# A minibinder on a Brassica aminotransferase surface

The surface covered by this binder was largely hydrophobic: a short helical stretch and its flanking loops, beside strands bearing aromatic side chains, with a lysine and an arginine supplying positive charge. It belonged to an aminotransferase class I/class II large domain-containing protein from Brassica.

Target sequence: MFLKDKTDLAYYKLKSIPSLTCYMKPAACTFFWTELNLSSFVDIEDDDDFCEKLATEENLVLLPGIAFILKNWVRHSIDMDTPTLEDAFDRLESFCDRHSISGETPRKAVNGVN

Starting minibinder, 82 residues: SILKIYAFNDKDAELIVEVNPQFKNLSKKVKQRLLKALRKNDIDEFERIALEGMKKNGSPPEDIREFRSIMRVLRRMRAFLQ

This is the structural model for those sequences.
Amino acid sequence: MFLKDKTDLAYYKLKSIPSLTCYMKPAACTFFWTELNLSSFVDIEDDDDFCEKLATEENLVLLPGIAFILKNWVRHSIDMDTPTLEDAFDRLESFCDRHSISGETPRKAVNGVN
Amino acid sequence: SILKIYAFNDKDAELIVEVNPQFKNLSKKVKQRLLKALRKNDIDEFERIALEGMKKNGSPPEDIREFRSIMRVLRRMRAFLQ
């Protein structure tokens, strides 16, 4: 698997996750950084809290930027096969949506959808 | 293994120095010294240079306090991973 293809996939997937901002598309690396838009979340205090809850709820590990002196950034690994990477971004999107300040579109009744 | 994940590469070091709000008032010369310390993975030297520069440039106490807090968390995480 070519690294450029995985960075393209990650960059594309991040467009669906407005609570994370990727400022530069990485050219050739096995990881990249996004900045958390903390004000977009109802209940996420900082990058350490984001990563702890993400790991608990989605079994997905990102590194909190405070460990790299980058408070409120997170580091994503793309050193995995493409299906695993796609699944990781789907879990990340679901997590971010679930914790976002979003009241604009009520979801259908959960007891009526299986 | 896990310590490798927390090592600073050249791009991480550049990002840290460029985007950190605590460093916005530091001179380019001081930022270059910070970058060199990060590239050596020398956390003690990095912290010393940063605090010295922030104090000399009259950084607000809250920025210094926030930076110290960040460094405390960094050191605790590194100790935990060893």

On the target, Ile66, Ala67 and Phe68 formed the helical stretch, with Leu63 in the loop before it and Ile69, Leu70 and Lys71 in the loop after. The strands contributed Phe31, Trp33, Trp73 and Arg75.

Nothing was measured in a lab; both the structures and the call on each replacement were computed. Each step replaced one binder residue and was compared with the reference, meaning the best design up to that point.

## Helix 5 and the loop after helix 1

Once glutamate 66 to alanine was introduced, the predicted interaction with the target weakened. Glu66, on the binder's helix 5, had formed a salt bridge with the target's Lys71, which a methyl group cannot do. Losing that charge pair was a plausible cause, although the variant could not be placed reliably on the target. Glu66 stayed.

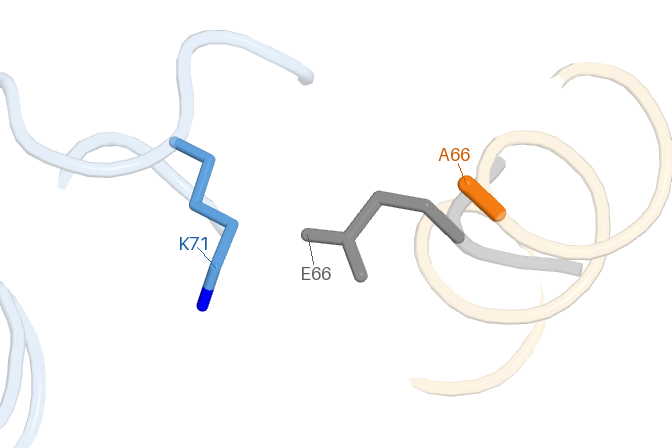
Glutamate 66 to alanine, with the old side chain in gray, the new one in orange and the target's Lys71 in blue. Each close-up shows one of several predicted models, with close polar atoms joined by dashes; only those that persist from model to model count as bonds in the text.

Asparagine 9 to threonine was flagged for a possible gain in predicted affinity. Both side chains, in the loop after the binder's helix 1, rested against the target's Phe31. Threonine's methyl group may have suited the aromatic ring better than a polar amide did. The Thr9 design became the reference.

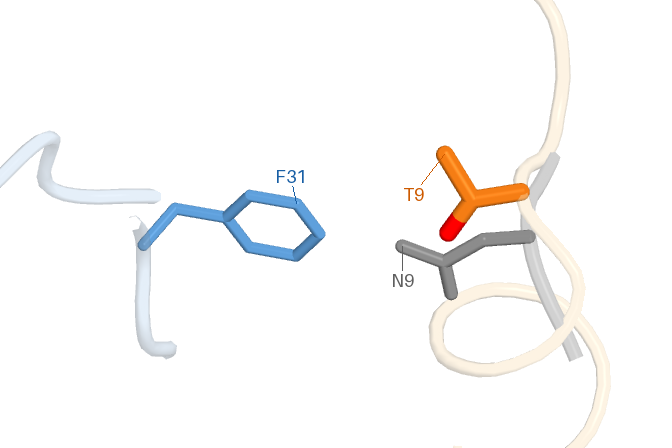
Asparagine 9 to threonine, beside the target's Phe31.

Against the reference, methionine 77 to tryptophan likely lost on predicted binding. Met77, on helix 5, had lain against the target's Ala67. The variant had no dependable modelled position, so it was only an inference that a rigid indole fitted poorly where a flexible chain had sat. Met77 was retained.

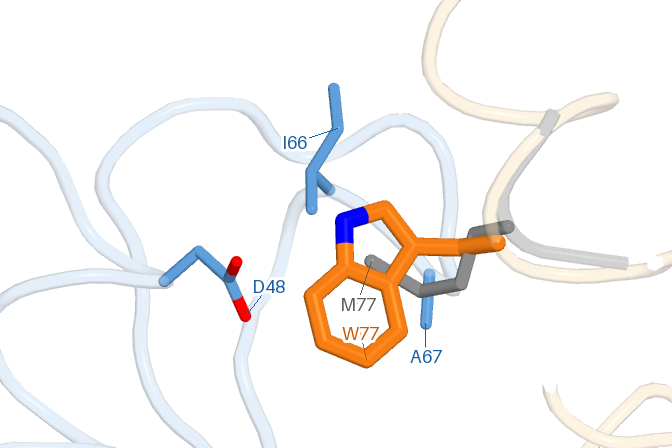
Methionine 77 to tryptophan, overlaid on the earlier design's pose, with the target's Asp48, Ile66 and Ala67.

The next step was leucine 74 to tyrosine, and the predicted call was enhanced binding. This helix 5 position met the target's Ala67 and Ile69 before and after, while the binder's Asp12 lost a contact with the target's Phe68. The broader ring may have covered the same nonpolar patch more fully. Tyr74 was carried forward.

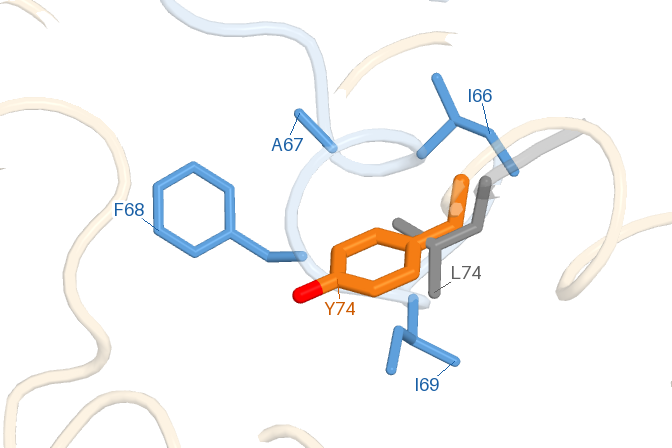
Leucine 74 to tyrosine, with the target's Ile66, Ala67, Phe68 and Ile69.

The computed effect of phenylalanine 80 to arginine on binding was favorable. Neither residue, near the end of helix 5, kept a consistent contact with the target. Elsewhere, the binder's Asp12 regained the target's Phe68, and the binder's Ile16 lost the target's Leu70. Arginine generally tolerates water better than phenylalanine, but the contacts did not explain the gain. Arg80 joined the reference.

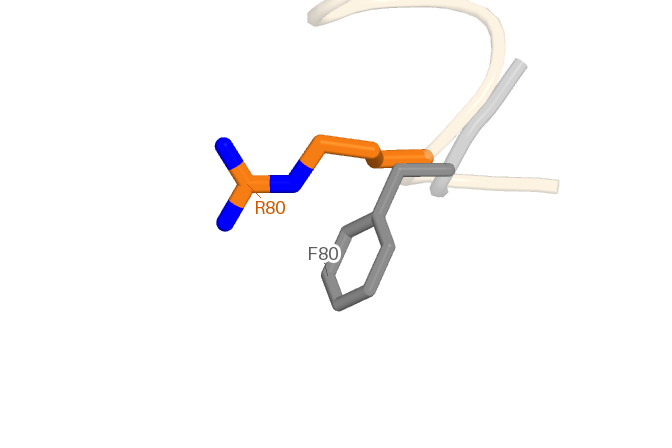
Phenylalanine 80 to arginine, with no target residue near enough to be drawn.

## Around the target's Leu63, Phe68 and Arg75

With the reference as the baseline, isoleucine 5 to glutamine left predicted affinity about level. Ile5, on the binder's helix 1, had touched the target's Leu63 and hydrogen-bonded through its own backbone to Arg75. Glutamine gave up Leu63 but kept the bond, which needed no particular side chain. Ile5 remained.

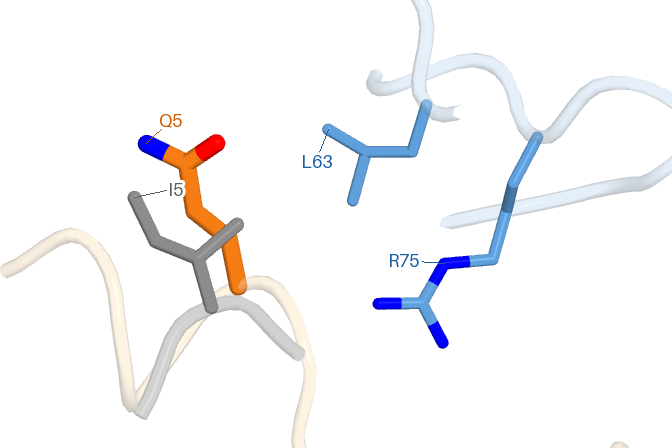
Isoleucine 5 to glutamine, near the target's Leu63 and Arg75.

Once tyrosine 74 to histidine was introduced, the modelled interaction weakened sharply. Tyr74 had rested on the target's Ala67 and Ile69; histidine still met Ile69 but traded the Ala67 packing for a hydrogen bond to that residue's backbone. Taken with the leucine comparison, this suggested that broad nonpolar coverage mattered more here than an added polar bond. Tyr74 stayed.

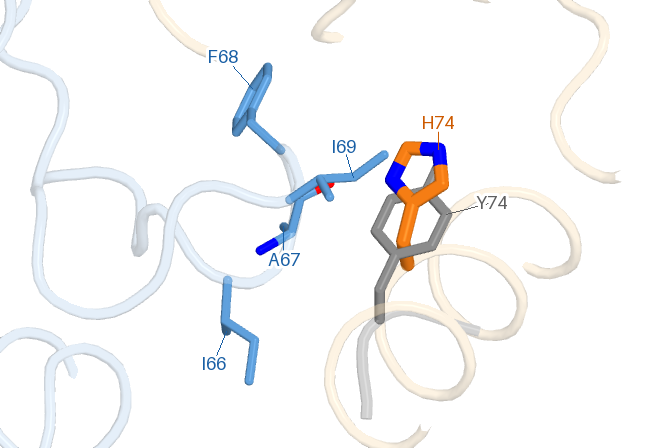
Tyrosine 74 to histidine, with the target's Ile66, Ala67, Phe68 and Ile69.

Phenylalanine 8 to isoleucine registered as a possible gain in computed affinity. In the loop after the binder's helix 1, Phe8 had reached the target's Phe68 and Ile69, whereas Ile8 met only Phe68. That target ring also gained the binder's Tyr74 as a neighbor and lost Asp12. The smaller side chain perhaps let the binder settle more comfortably around it. Ile8 entered the reference.

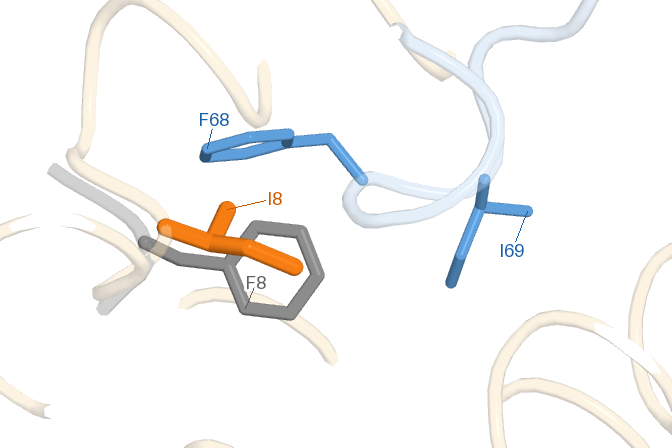
Phenylalanine 8 to isoleucine, beside the target's Phe68 and Ile69.

Against this updated reference, isoleucine 5 to glutamine likely tied on predicted binding. As before, contact with the target's Leu63 disappeared while the backbone bond to Arg75 survived. The position thus tolerated glutamine with either phenylalanine or isoleucine at binder position 8. The replacement was not kept.

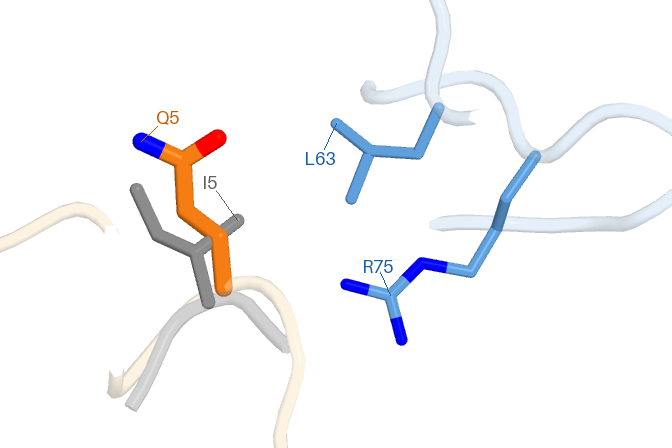
Isoleucine 5 to glutamine in the Ile8 design, with the target's Leu63 and Arg75.

## Facing the target's Ile69 and Leu70

For leucine 15 to phenylalanine, the predicted call was essentially unchanged binding. Both residues, on helix 2, lay against the target's Trp33, Leu70 and Trp73. The binder's Ile16, Val19 and Asn20 picked up contacts with Leu70, while its Asp12 stopped packing against Trp33. The site apparently had room for a ring without rewarding it, and Leu15 stayed.

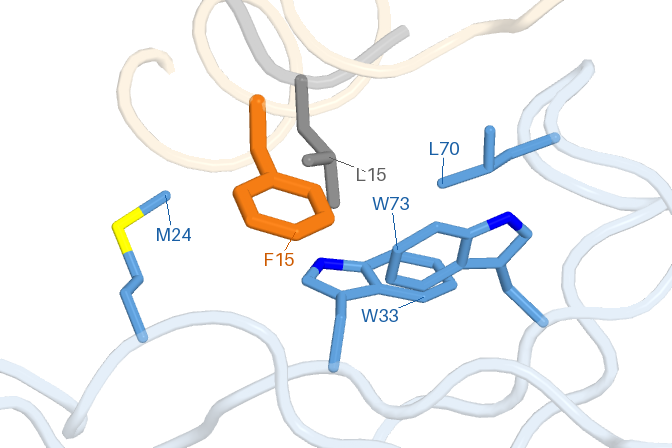
Leucine 15 to phenylalanine, among the target's Met24, Trp33, Leu70 and Trp73.

The modelled effect of phenylalanine 46 to tyrosine on binding was about neutral. Either ring, on helix 4, met the target's Ile69. The binder's Ile8 and Ile16 gained the target's Ile69 and Leu70, respectively, while its Asn20 and Arg78 lost hydrogen bonds to the target backbone at Ile69 and Ala67. These shifts may have offset each other. Phe46 was retained.

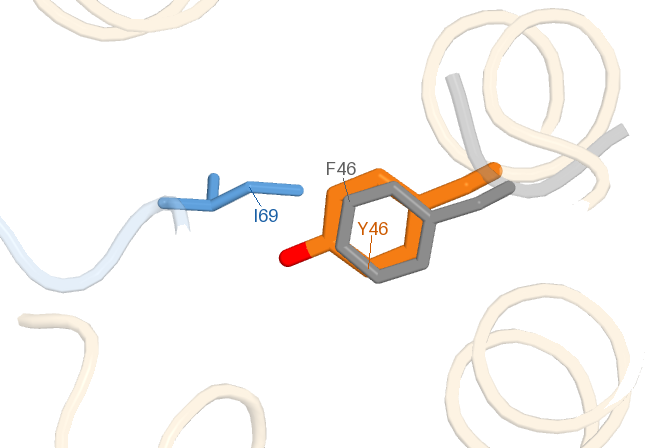
Phenylalanine 46 to tyrosine, next to the target's Ile69.

Relative to the reference, isoleucine 16 to tyrosine greatly lowered predicted affinity. Ile16, on helix 2, had sat against the target's Phe68 and Ile69, in the middle of the covered surface. No trustworthy arrangement emerged for the variant, but a long ring with a polar tip may have been hard to bury there. Ile16 remained.

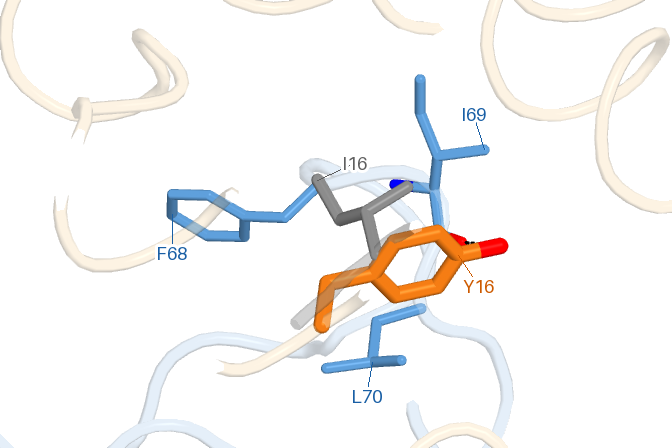
Isoleucine 16 to tyrosine, with the target's Phe68, Ile69 and Leu70.

## Helix 1 and the start of helix 2

Once tyrosine 6 to glutamine was introduced, the predicted interaction weakened. Tyr6, on helix 1, had spanned the target's Leu63, Ala67 and Phe68; glutamine only grazed Leu63 and Phe68. The neighboring Ile5 lost both Leu63 and its backbone bond to the target's Arg75, although the binder's Asp12 gained Phe68. The ring may have helped seat this end of the binder, and it was kept.

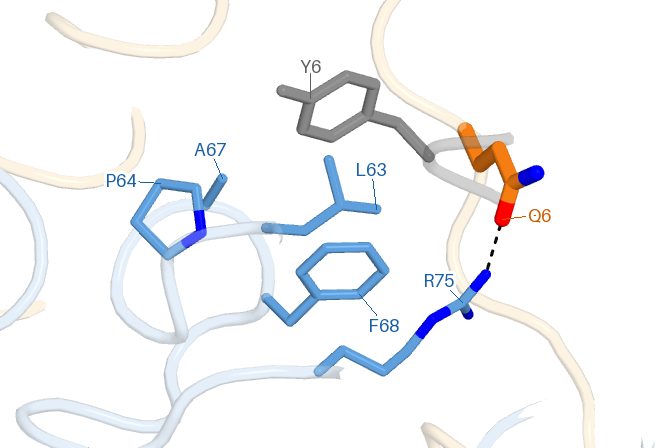
Tyrosine 6 to glutamine, with the target's Leu63, Pro64, Ala67, Phe68 and Arg75.

Tyrosine 6 to threonine was flagged for a possible loss of predicted affinity. Threonine merely brushed the target's Phe68, and the binder's Asp12 lost its packing against the target's Trp33. Because Ile5 kept its contacts this time, the missing ring surface was the likelier explanation for both replacements. Tyr6 stayed.

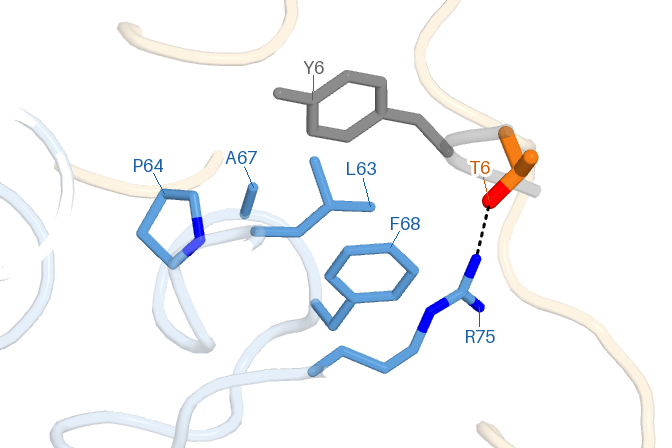
Tyrosine 6 to threonine, with the target's Leu63, Pro64, Ala67, Phe68 and Arg75.

Against the reference, lysine 11 to isoleucine likely tied on computed binding. Lys11, on helix 2, had no lasting partner on the target. Isoleucine reached the target's Cys29 and Phe31, and the binder's Asp12 gained Phe68. Extra contact at this edge seemed to count for little, and the replacement was set aside.

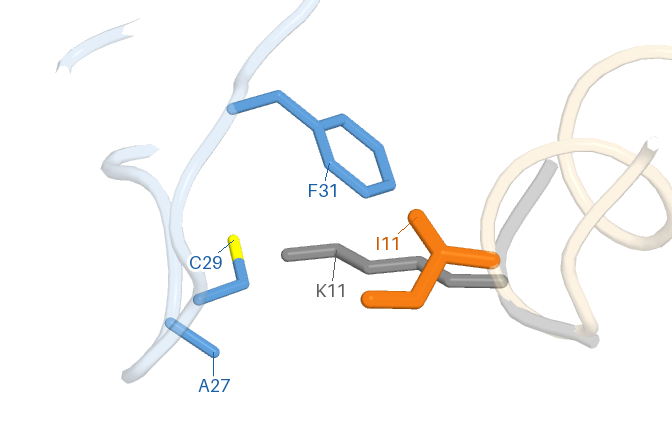
Lysine 11 to isoleucine, near the target's Ala27, Cys29 and Phe31.

## Helices 2 and 4 at the target's Ile69

For isoleucine 16 to phenylalanine, the predicted call was greatly reduced binding. Isoleucine had fitted against the target's Phe68 and Ile69, whereas the variant could not be positioned with confidence. Since phenylalanine lacks tyrosine's hydroxyl and also fared badly, ring bulk looked a likelier problem than polarity. The reference kept Ile16.

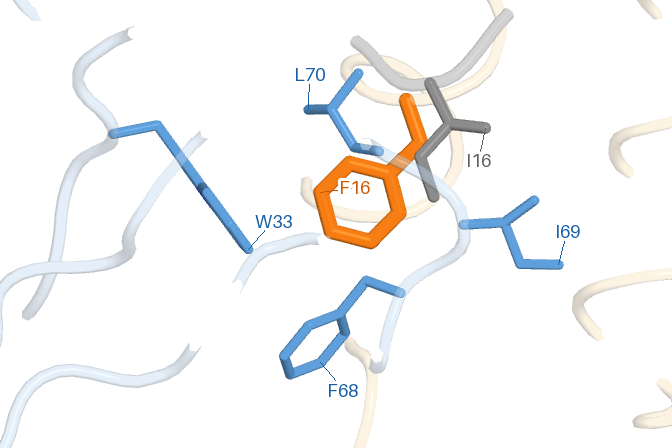
Isoleucine 16 to phenylalanine, with the target's Trp33, Phe68, Ile69 and Leu70.

The expected effect of phenylalanine 46 to isoleucine on binding was roughly neutral. The smaller residue still reached the target's Ile69, while the target's Leu70 lost the binder's Leu15 and gained its Ile16, Val19 and Asn20. Together with the tyrosine result, this suggested that hydrophobic side chains of several shapes could serve here. Phe46 stayed.

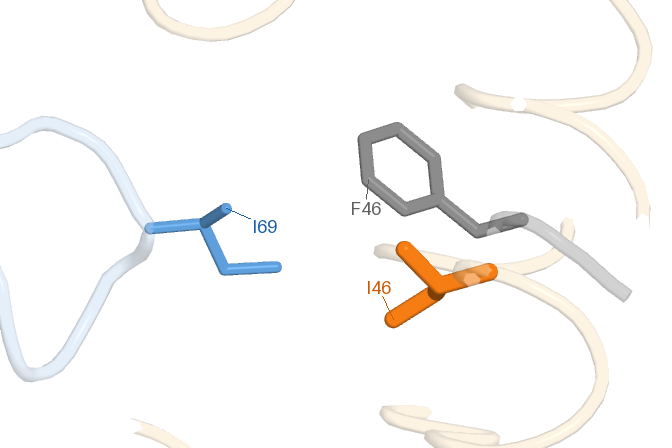
Phenylalanine 46 to isoleucine, next to the target's Ile69.

With the reference as the baseline, isoleucine 16 to leucine lowered predicted affinity, though less than the aromatic replacements had. Leucine kept the target's Ile69 but exchanged Phe68 for Leu70, and the binder's Tyr74 also lost Phe68. Leucine and isoleucine are isomers that branch at different carbons, so shape as well as size appeared to matter. Ile16 was retained.

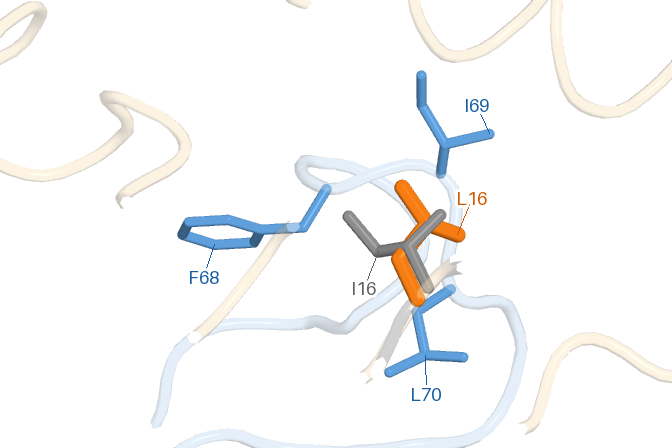
Isoleucine 16 to leucine, with the target's Phe68, Ile69 and Leu70.

## The whole interface

The best design of the series combined phenylalanine 8 to isoleucine, asparagine 9 to threonine, leucine 74 to tyrosine and phenylalanine 80 to arginine. It ranked far above the start in predicted binding, and its interface was modelled with confidence.

Final sequence: SILKIYAITDKDAELIVEVNPQFKNLSKKVKQRLLKALRKNDIDEFERIALEGMKKNGSPPEDIREFRSIMRVYRRMRARLQ

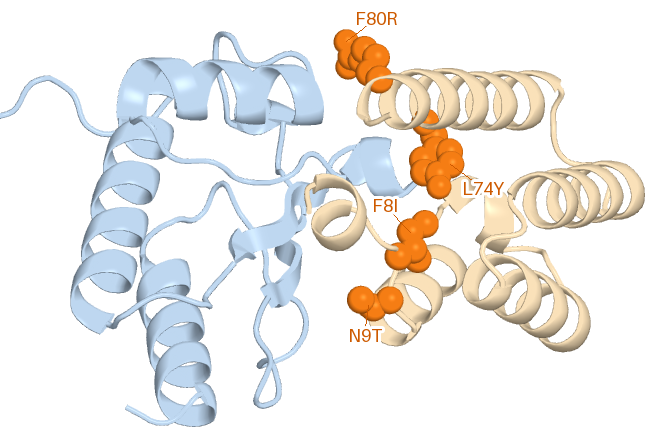
The final complex, with the target in pale blue, the binder in pale orange and the side chains that differ from the start as orange spheres.

The predictions favored a closely fitted nonpolar cover over the target's Ala67, Phe68 and Ile69. On the binder, that meant isoleucine at position 16, broad tyrosine rings at 6 and 74, and flexible methionine at 77, along with glutamate at 66 to pair with the target's Lys71. They also preferred compact, branched residues at loop positions 8 and 9, and arginine over phenylalanine at 80, away from direct contact.

Binder positions 5, 11, 15 and 46 tolerated the replacements tried, though every residue tested at 15 and 46 offered substantial hydrophobic surface. The binder's Asp12 made a hydrogen bond to the target's Trp33 and a salt bridge with Arg75 in both the starting and final models, but it was never replaced, so its importance remained untested.

The predictions argued against aromatic rings or even leucine at binder position 16, tryptophan at 77, alanine at 66, and smaller polar residues in place of either interface tyrosine. On this surface they favored side chains whose shape matched the central patch, and added contacts alone did not reliably improve predicted binding.